User: The target is an archaeal GIY-YIG nuclease family protein: MDVMVEDDSYLGSLRGVYVLVLRFLKDVAVRVGSLGEVRFNFGYYGYVGSGMGRGASSLFGRIRRHLSNSKLIFWHIDYVTSLDEVKVAAVFFAESGTRLEHAVSKALKAVGAIVVRGFGSSDCDEGCGGHMFFIGNSLEEAFSTIFNAFKKLGIESKVLSFPKEAW
The starting minibinder is: MLKELIMERFGIPEEEAEKIAEEMKNAPKKPSKLIEAMLKLAKELRALGEKRGISEEEIERNMEELFEFLTAIIAALILQ

Computed backbone of the complex, before any changes:
Amino acid sequence: MDVMVEDDSYLGSLRGVYVLVLRFLKDVAVRVGSLGEVRFNFGYYGYVGSGMGRGASSLFGRIRRHLSNSKLIFWHIDYVTSLDEVKVAAVFFAESGTRLEHAVSKALKAVGAIVVRGFGSSDCDEGCGGHMFFIGNSLEEAFSTIFNAFKKLGIESKVLSFPKEAW
Amino acid sequence: MLKELIMERFGIPEEEAEKIAEEMKNAPKKPSKLIEAMLKLAKELRALGEKRGISEEEIERNMEELFEFLTAIIAALILQ
Repeated sequence: MDVMVEDDSYLGSLRGVYVLVLRFLKDVAVRVGSLGEVRFNFGYYGYVGSGMGRGASSLFGRIRRHLSNSKLIFWHIDYVTSLDEVKVAAVFFAESGTRLEHAVSKALKAVGAIVVRGFGSSDCDEGCGGHMFFIGNSLEEAFSTIFNAFKKLGIESKVLSFPKEAW
Repeated sequence: MLKELIMERFGIPEEEAEKIAEEMKNAPKKPSKLIEAMLKLAKELRALGEKRGISEEEIERNMEELFEFLTAIIAALILQ
């Protein structure tokens, strides 16, 4: 995760929005806390989050947490990223001094991503319905969906891919 | 090397792979433009792989390797 950090607190203090690209290696059903049983198809999902603080709560602090092999389950996303069948393939992100999670989620829905209702925000307005989305059956389809969502918002996105671990 | 990855993983002749690699290298050094170029390349390579009978699973695995390589290059460029 720290491939972009040369050692200064500046990157640890960046704020913004991100979309995790999650590869599901097969169809799974998982209990996600109080949300109950949630079914995910084989393919790619995007999870929208933000880091608006410093350190662990910064943009890269939150992204780094999602890449951790050892963490306590706290958020809905943690139930999913803890599964052996799920890999974090990449992350799209953008710097922002304002919270953009809902805007990005609404943009994903608008460009055709399919929401996992209630995931990540039970009180999301009618515009987004949640912060987890099915975004495609192939890597380039998934990337295109996210890229087009950011483009629709006029936001310049950046992307990092993560090396595949032994499968 | 991008050219060699394209040749080996997608079965593209050297001359065509070199042309594709040069187009990517000459893309504007702006993150959104680089991502856009990468996505256009990916669609072209999927079509070529399908035409050559490469299985969907193999295309997907090769695409993952390509994206890992290209996004690493993009990340390096934006740190300058």

Reply: All structures and binding outcomes here are computed predictions, not measurements.

User: Tell me what R61E does to affinity for the target. Binder R61, in helix 4, has no steady target contact.

Reply: Raises it, as predicted, so this becomes the parent, the design that substitutions build on. E61 makes no steady contact either, suggesting an indirect effect. Binder I74 and I78 now reach target V159 and F93, respectively, while binder S32 loses a backbone hydrogen bond to target E156.

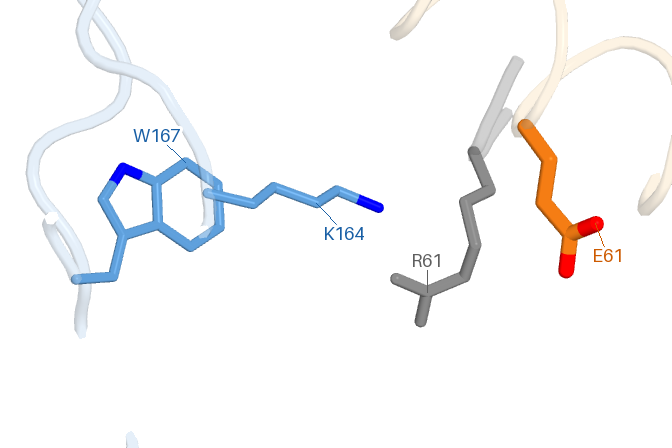
R61E is shown with the old side chain gray, the new one orange, and target K164 and W167 blue. Only one of the repeated predictions is pictured each time, with dashes for its possible hydrogen bonds; the description keeps to bonds found in a majority of the models.

User: Say we engineer in S32N/L39I/E68Q. In helix 3, S32 hydrogen-bonds to target E156 and L39 touches target F143, S144 and F147; in helix 4, E68 lies by target P163 and E165. Gain, loss, or no real change?

Reply: A predicted gain, and all three carry forward. N32 touches target F147 and E156 and hydrogen-bonds to the S157 backbone, while I39 keeps leucine's partners. Q68 bonds to the target's F162 backbone and probably relieves repulsion from E165. No single substitution can take the credit.

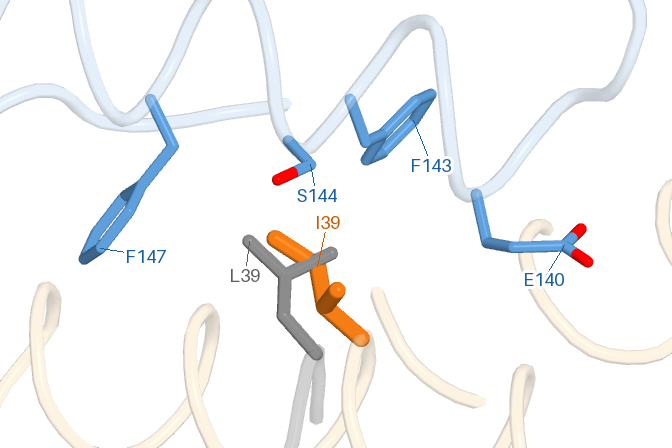
L39I is shown with target E140, F143, S144 and F147.

User: Should I39F/K43Q/E61D be considered a downgrade? I39 rests against target F143, S144 and F147, K43 grazes target E140 and S144, and E61 now forms salt bridges with target R23 and K164.

Reply: Yes, a large predicted downgrade, with no reliable binding pose. Phenylalanine may crowd the target's aromatic rings, or the shorter aspartate may miss its partners.

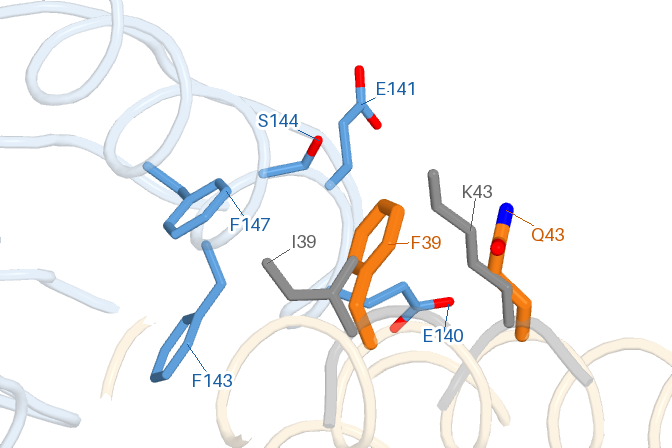
I39F and K43Q are overlaid on the parent's pose near target E140, F143, S144 and F147.

User: What does R46Y/M63K/E64Q do to affinity? R46 pairs with target E140, M63 brushes target L139 and E140, and E64 bonds to target R23 and Y44.

Reply: Lowers it sharply in the prediction, leaving the binder's placement uncertain. Removing two salt bridges at once is a plausible cause.

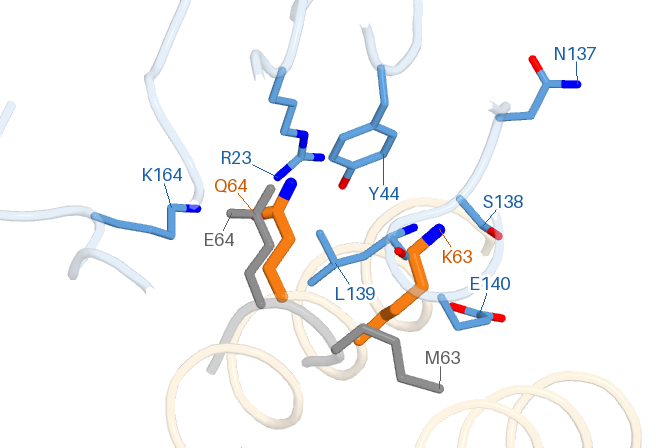
E64Q and M63K are overlaid on the parent's pose near target R23, Y44, L139 and E140.

User: Suppose we introduce N32L/T71L. N32 bonds to the target's S157 backbone; T71, in helix 4, touches target V159 and hydrogen-bonds to S161. Gain, loss, or no real change?

Reply: A large predicted loss, and no convincing complex emerges. Leucine side chains cannot form hydrogen bonds, which may matter at either position.

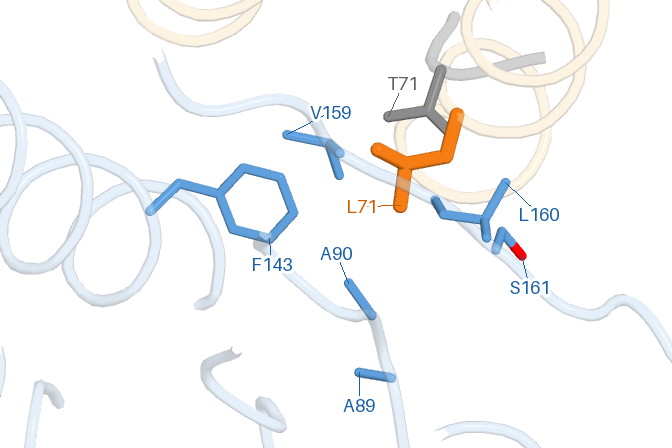
T71L is shown with target F143, V159, L160 and S161.

User: Is I39M alone a downgrade from the parent? I39 contacts target F143, S144 and F147.

Reply: Yes, a predicted downgrade. M39 touches the same three residues, so the contacts don't explain it. The branched, less flexible isoleucine may simply fit better.

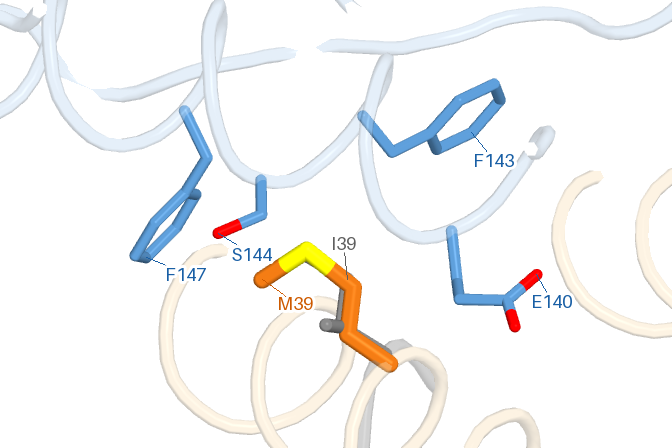
I39M is shown with target E140, F143, S144 and F147.

User: Tell me what K43R/I73L does to affinity. K43, in helix 3, only skims target E140 and S144; I73, in helix 4, has no steady partner.

Reply: Raises predicted affinity, giving a new parent. R43 forms a salt bridge with target E141 and a hydrogen bond with S144, while L73 stays off the interface. Arginine's reach could explain this, though the round doesn't isolate it.

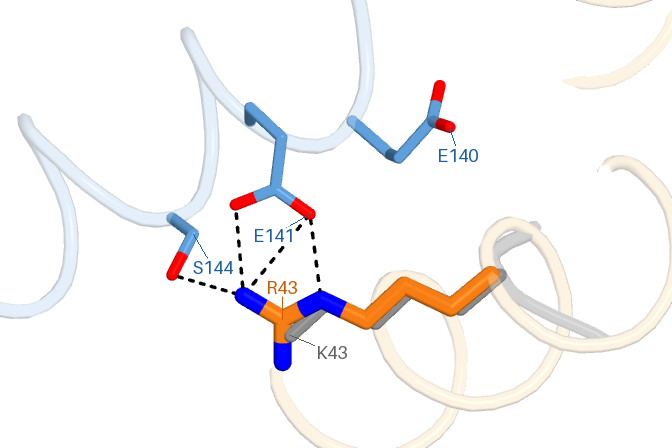
K43R is shown with target E140, E141 and S144.

User: Say we make I39P/E64R/F67I. I39 meets target F143, S144 and F147, E64 pairs with target R23, and F67 covers target L139, E140 and F143. Gain, loss, or no real change?

Reply: A large computed loss, without a dependable pose. Proline probably disrupts helix 3, and R64 would face the target's positively charged R23.

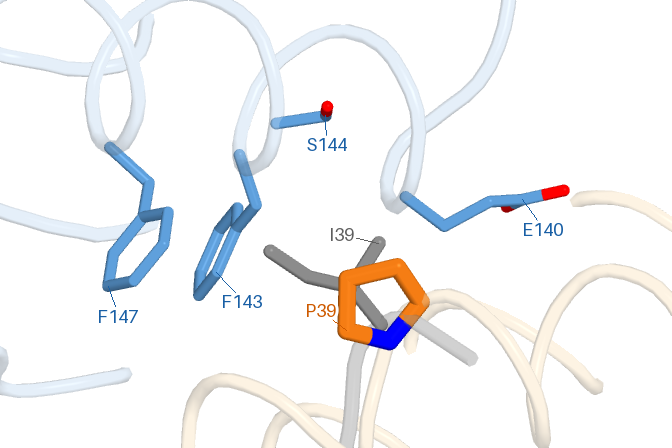
I39P is overlaid on the parent's pose near target F143, S144 and F147.

User: Would M38Q count as a downgrade? M38, in helix 3, leans on target F143.

Reply: Yes, a severe one in the prediction. Q38 hardly reaches target F143, suggesting that a polar amide is a poor replacement for methionine against this ring.

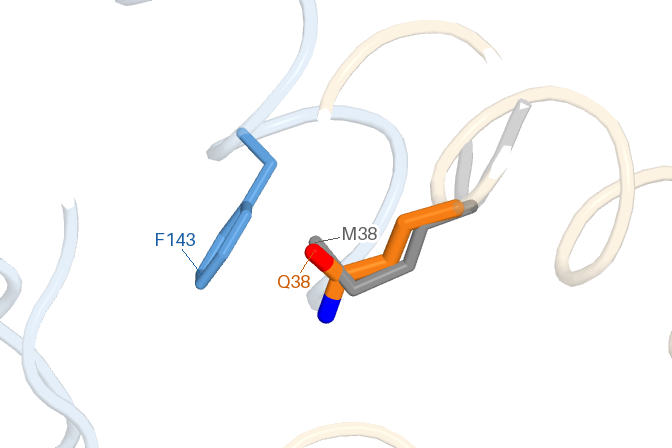
M38Q is shown with target F143.

User: What does P31Q/F67I/L79S do to affinity? P31, in helix 3, touches target E156. In helix 4, F67 contacts target L139, E140 and F143, and L79 has no steady partner.

Reply: Raises it, as modelled, and all three enter the parent. Q31 touches target E156 and K158, I67 keeps target L139 and F143, and S79 makes no lasting contact. Target E140 now meets binder M63 instead of residue 67. A smaller hydrophobic residue may let the helix settle better, but the contributions aren't separable.

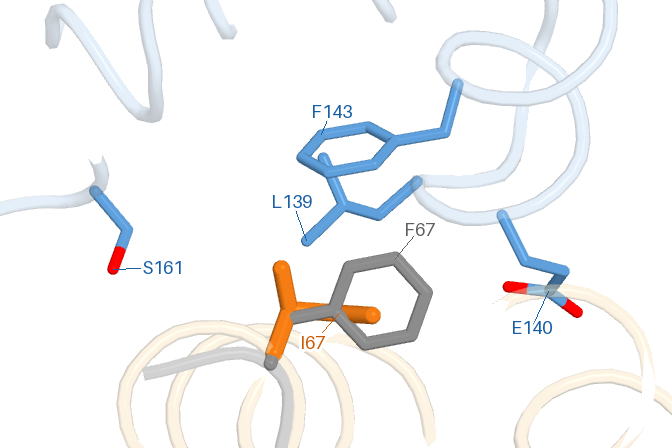
F67I is shown with target L139, E140, F143 and S161.

User: Suppose we add I20H/G49A. Neither I20, in helix 2, nor G49, in helix 3, steadily touches the target. Gain, loss, or no real change?

Reply: A large predicted loss, with no trustworthy placement. Interface contacts don't account for it; the binder's own fold may be disturbed.

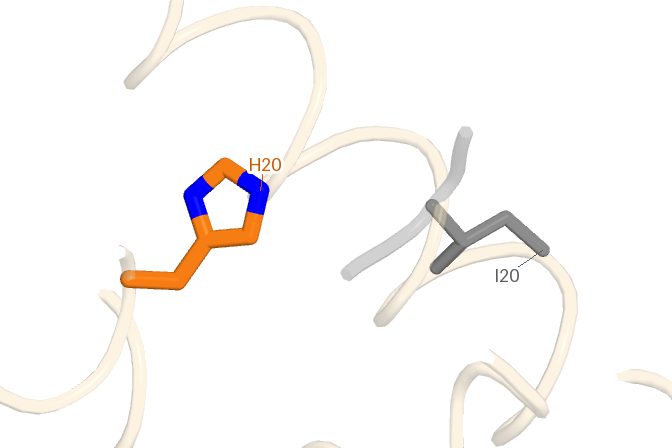
I20H is overlaid on the parent's pose, with no target residue nearby.

User: Is A47E/E65V a downgrade? A47, in helix 3, and E65, in helix 4, both lack steady target contacts.

Reply: Yes, a major predicted downgrade, and the pose is uncertain. Again the contacts offer no explanation, though valine's weak preference for helices could contribute.

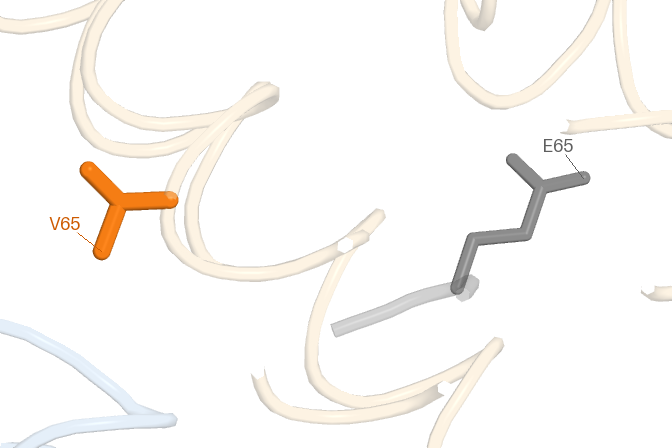
E65V is overlaid on the parent's pose, with no target residue nearby.

User: Tell me what M38Q does to affinity in the current parent, where M38 still touches target F143.

Reply: Lowers predicted affinity greatly, this time without a reliable pose. The same result in two parents supports a need for nonpolar contact here.

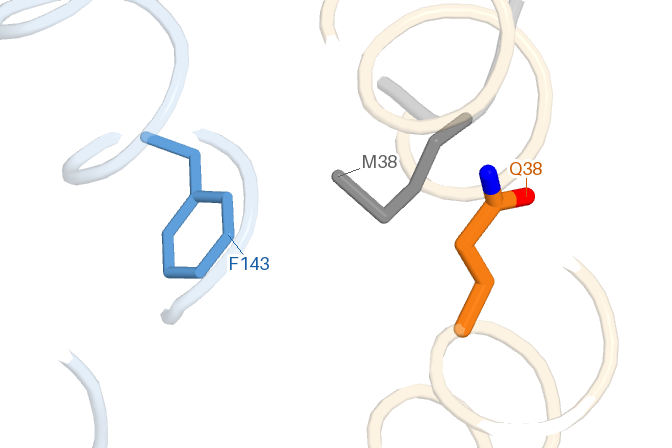
M38Q is overlaid on the parent's pose beside target F143.

User: Say we engineer in R43L/R46Q/E60R. R43 bonds to target S144, R46 pairs with target E140, and E60, in helix 4, bonds to target Y44 and the L139 backbone. Gain, loss, or no real change?

Reply: A large modelled loss, with no well-defined complex. Those polar links are probably lost or weakened, and R60 would put positive charge beside target R23.

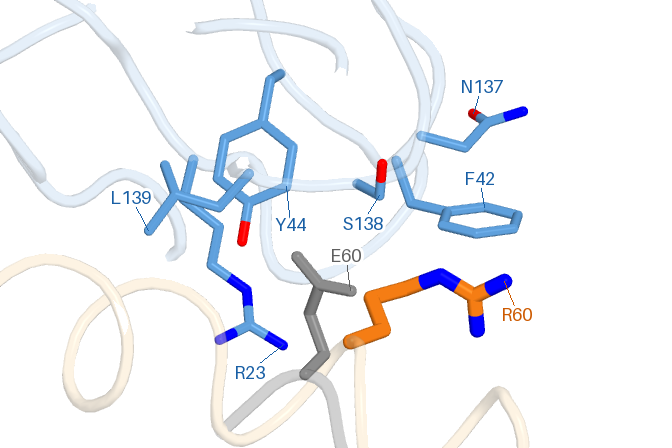
E60R is overlaid on the parent's pose near target R23, Y44, S138 and L139.

User: Should M38Q/M63I/A75P be considered a downgrade? M38 touches target F143, M63 touches target E140, and A75 has no steady partner.

Reply: Yes, a steep predicted downgrade, and the binder cannot be placed reliably. M38Q could suffice, and proline may distort helix 4, so this round says little about M63I.

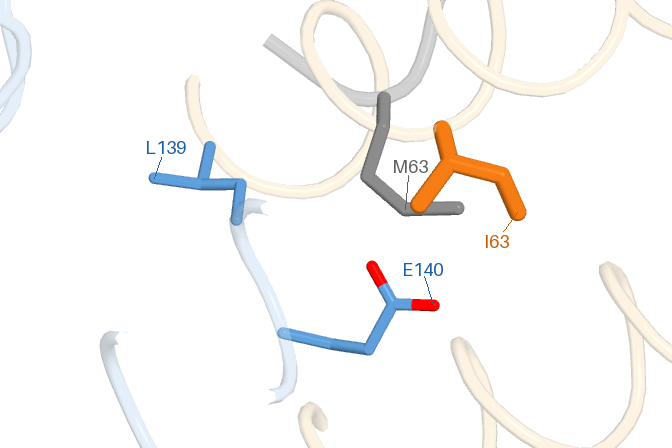
M63I is shown with target L139 and E140.

User: What does K29H do to affinity? K29 sits in a binder loop without steady target contact.

Reply: Lowers it in the prediction, so the parent stays. H29 also finds no steady partner. Binder I67 gains contact with target E140, but that doesn't explain the decline.

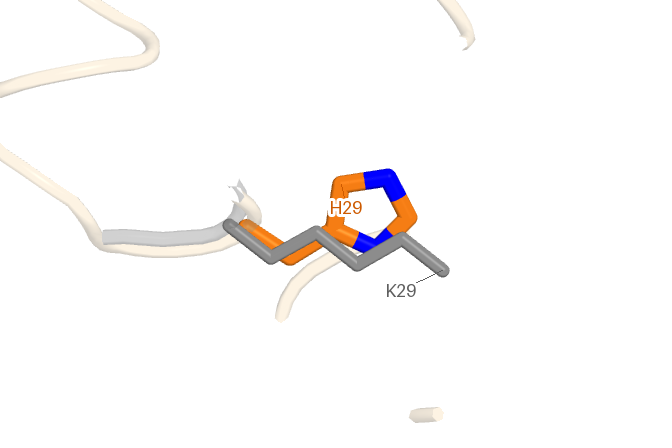
K29H is shown with no target residue nearby.

User: Which design comes out best, and what does this target want?

Reply: The best carries P31Q/S32N/L39I/K43R/R61E/F67I/E68Q/I73L/L79S. It is predicted to bind far better than the start, with a confidently modelled interface.

Its sequence is: MLKELIMERFGIPEEEAEKIAEEMKNAPKKQNKLIEAMIKLARELRALGEKRGISEEEIEENMEELIQFLTALIAALISQ

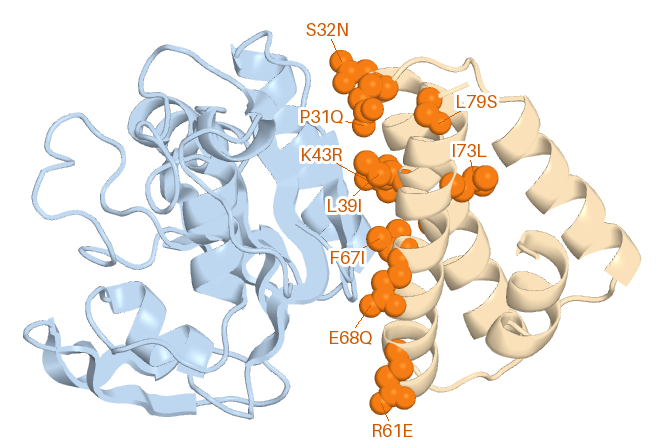
The final complex shows the target pale blue, the binder pale orange, and side chains that differ from the start as orange spheres.

The predictions favor a nonpolar center on binder helices 3 and 4, with I35, M38, I39 and I67 covering target L139, F143, F147 and V159. Single substitutions give the clearest evidence: methionine over glutamine at 38, and isoleucine over methionine at 39.

Around that center they favor matched polar groups, though this evidence comes from combined substitutions. Binder R46 pairs with target E140, and binder R43 bonds to target S144. The binder's acidic E60 and E64 face target R23 and Y44. Binder Q31 and N32 lie against target E156, while binder Q68 and T71 meet target S161, the threonine through a hydrogen bond.

The predictions argue against prolines within these helices, positive charge facing target R23, and swapping hydrogen-bonding side chains for leucine. They also favor caution away from the interface, where substitutions can still cost the binder its modelled pose.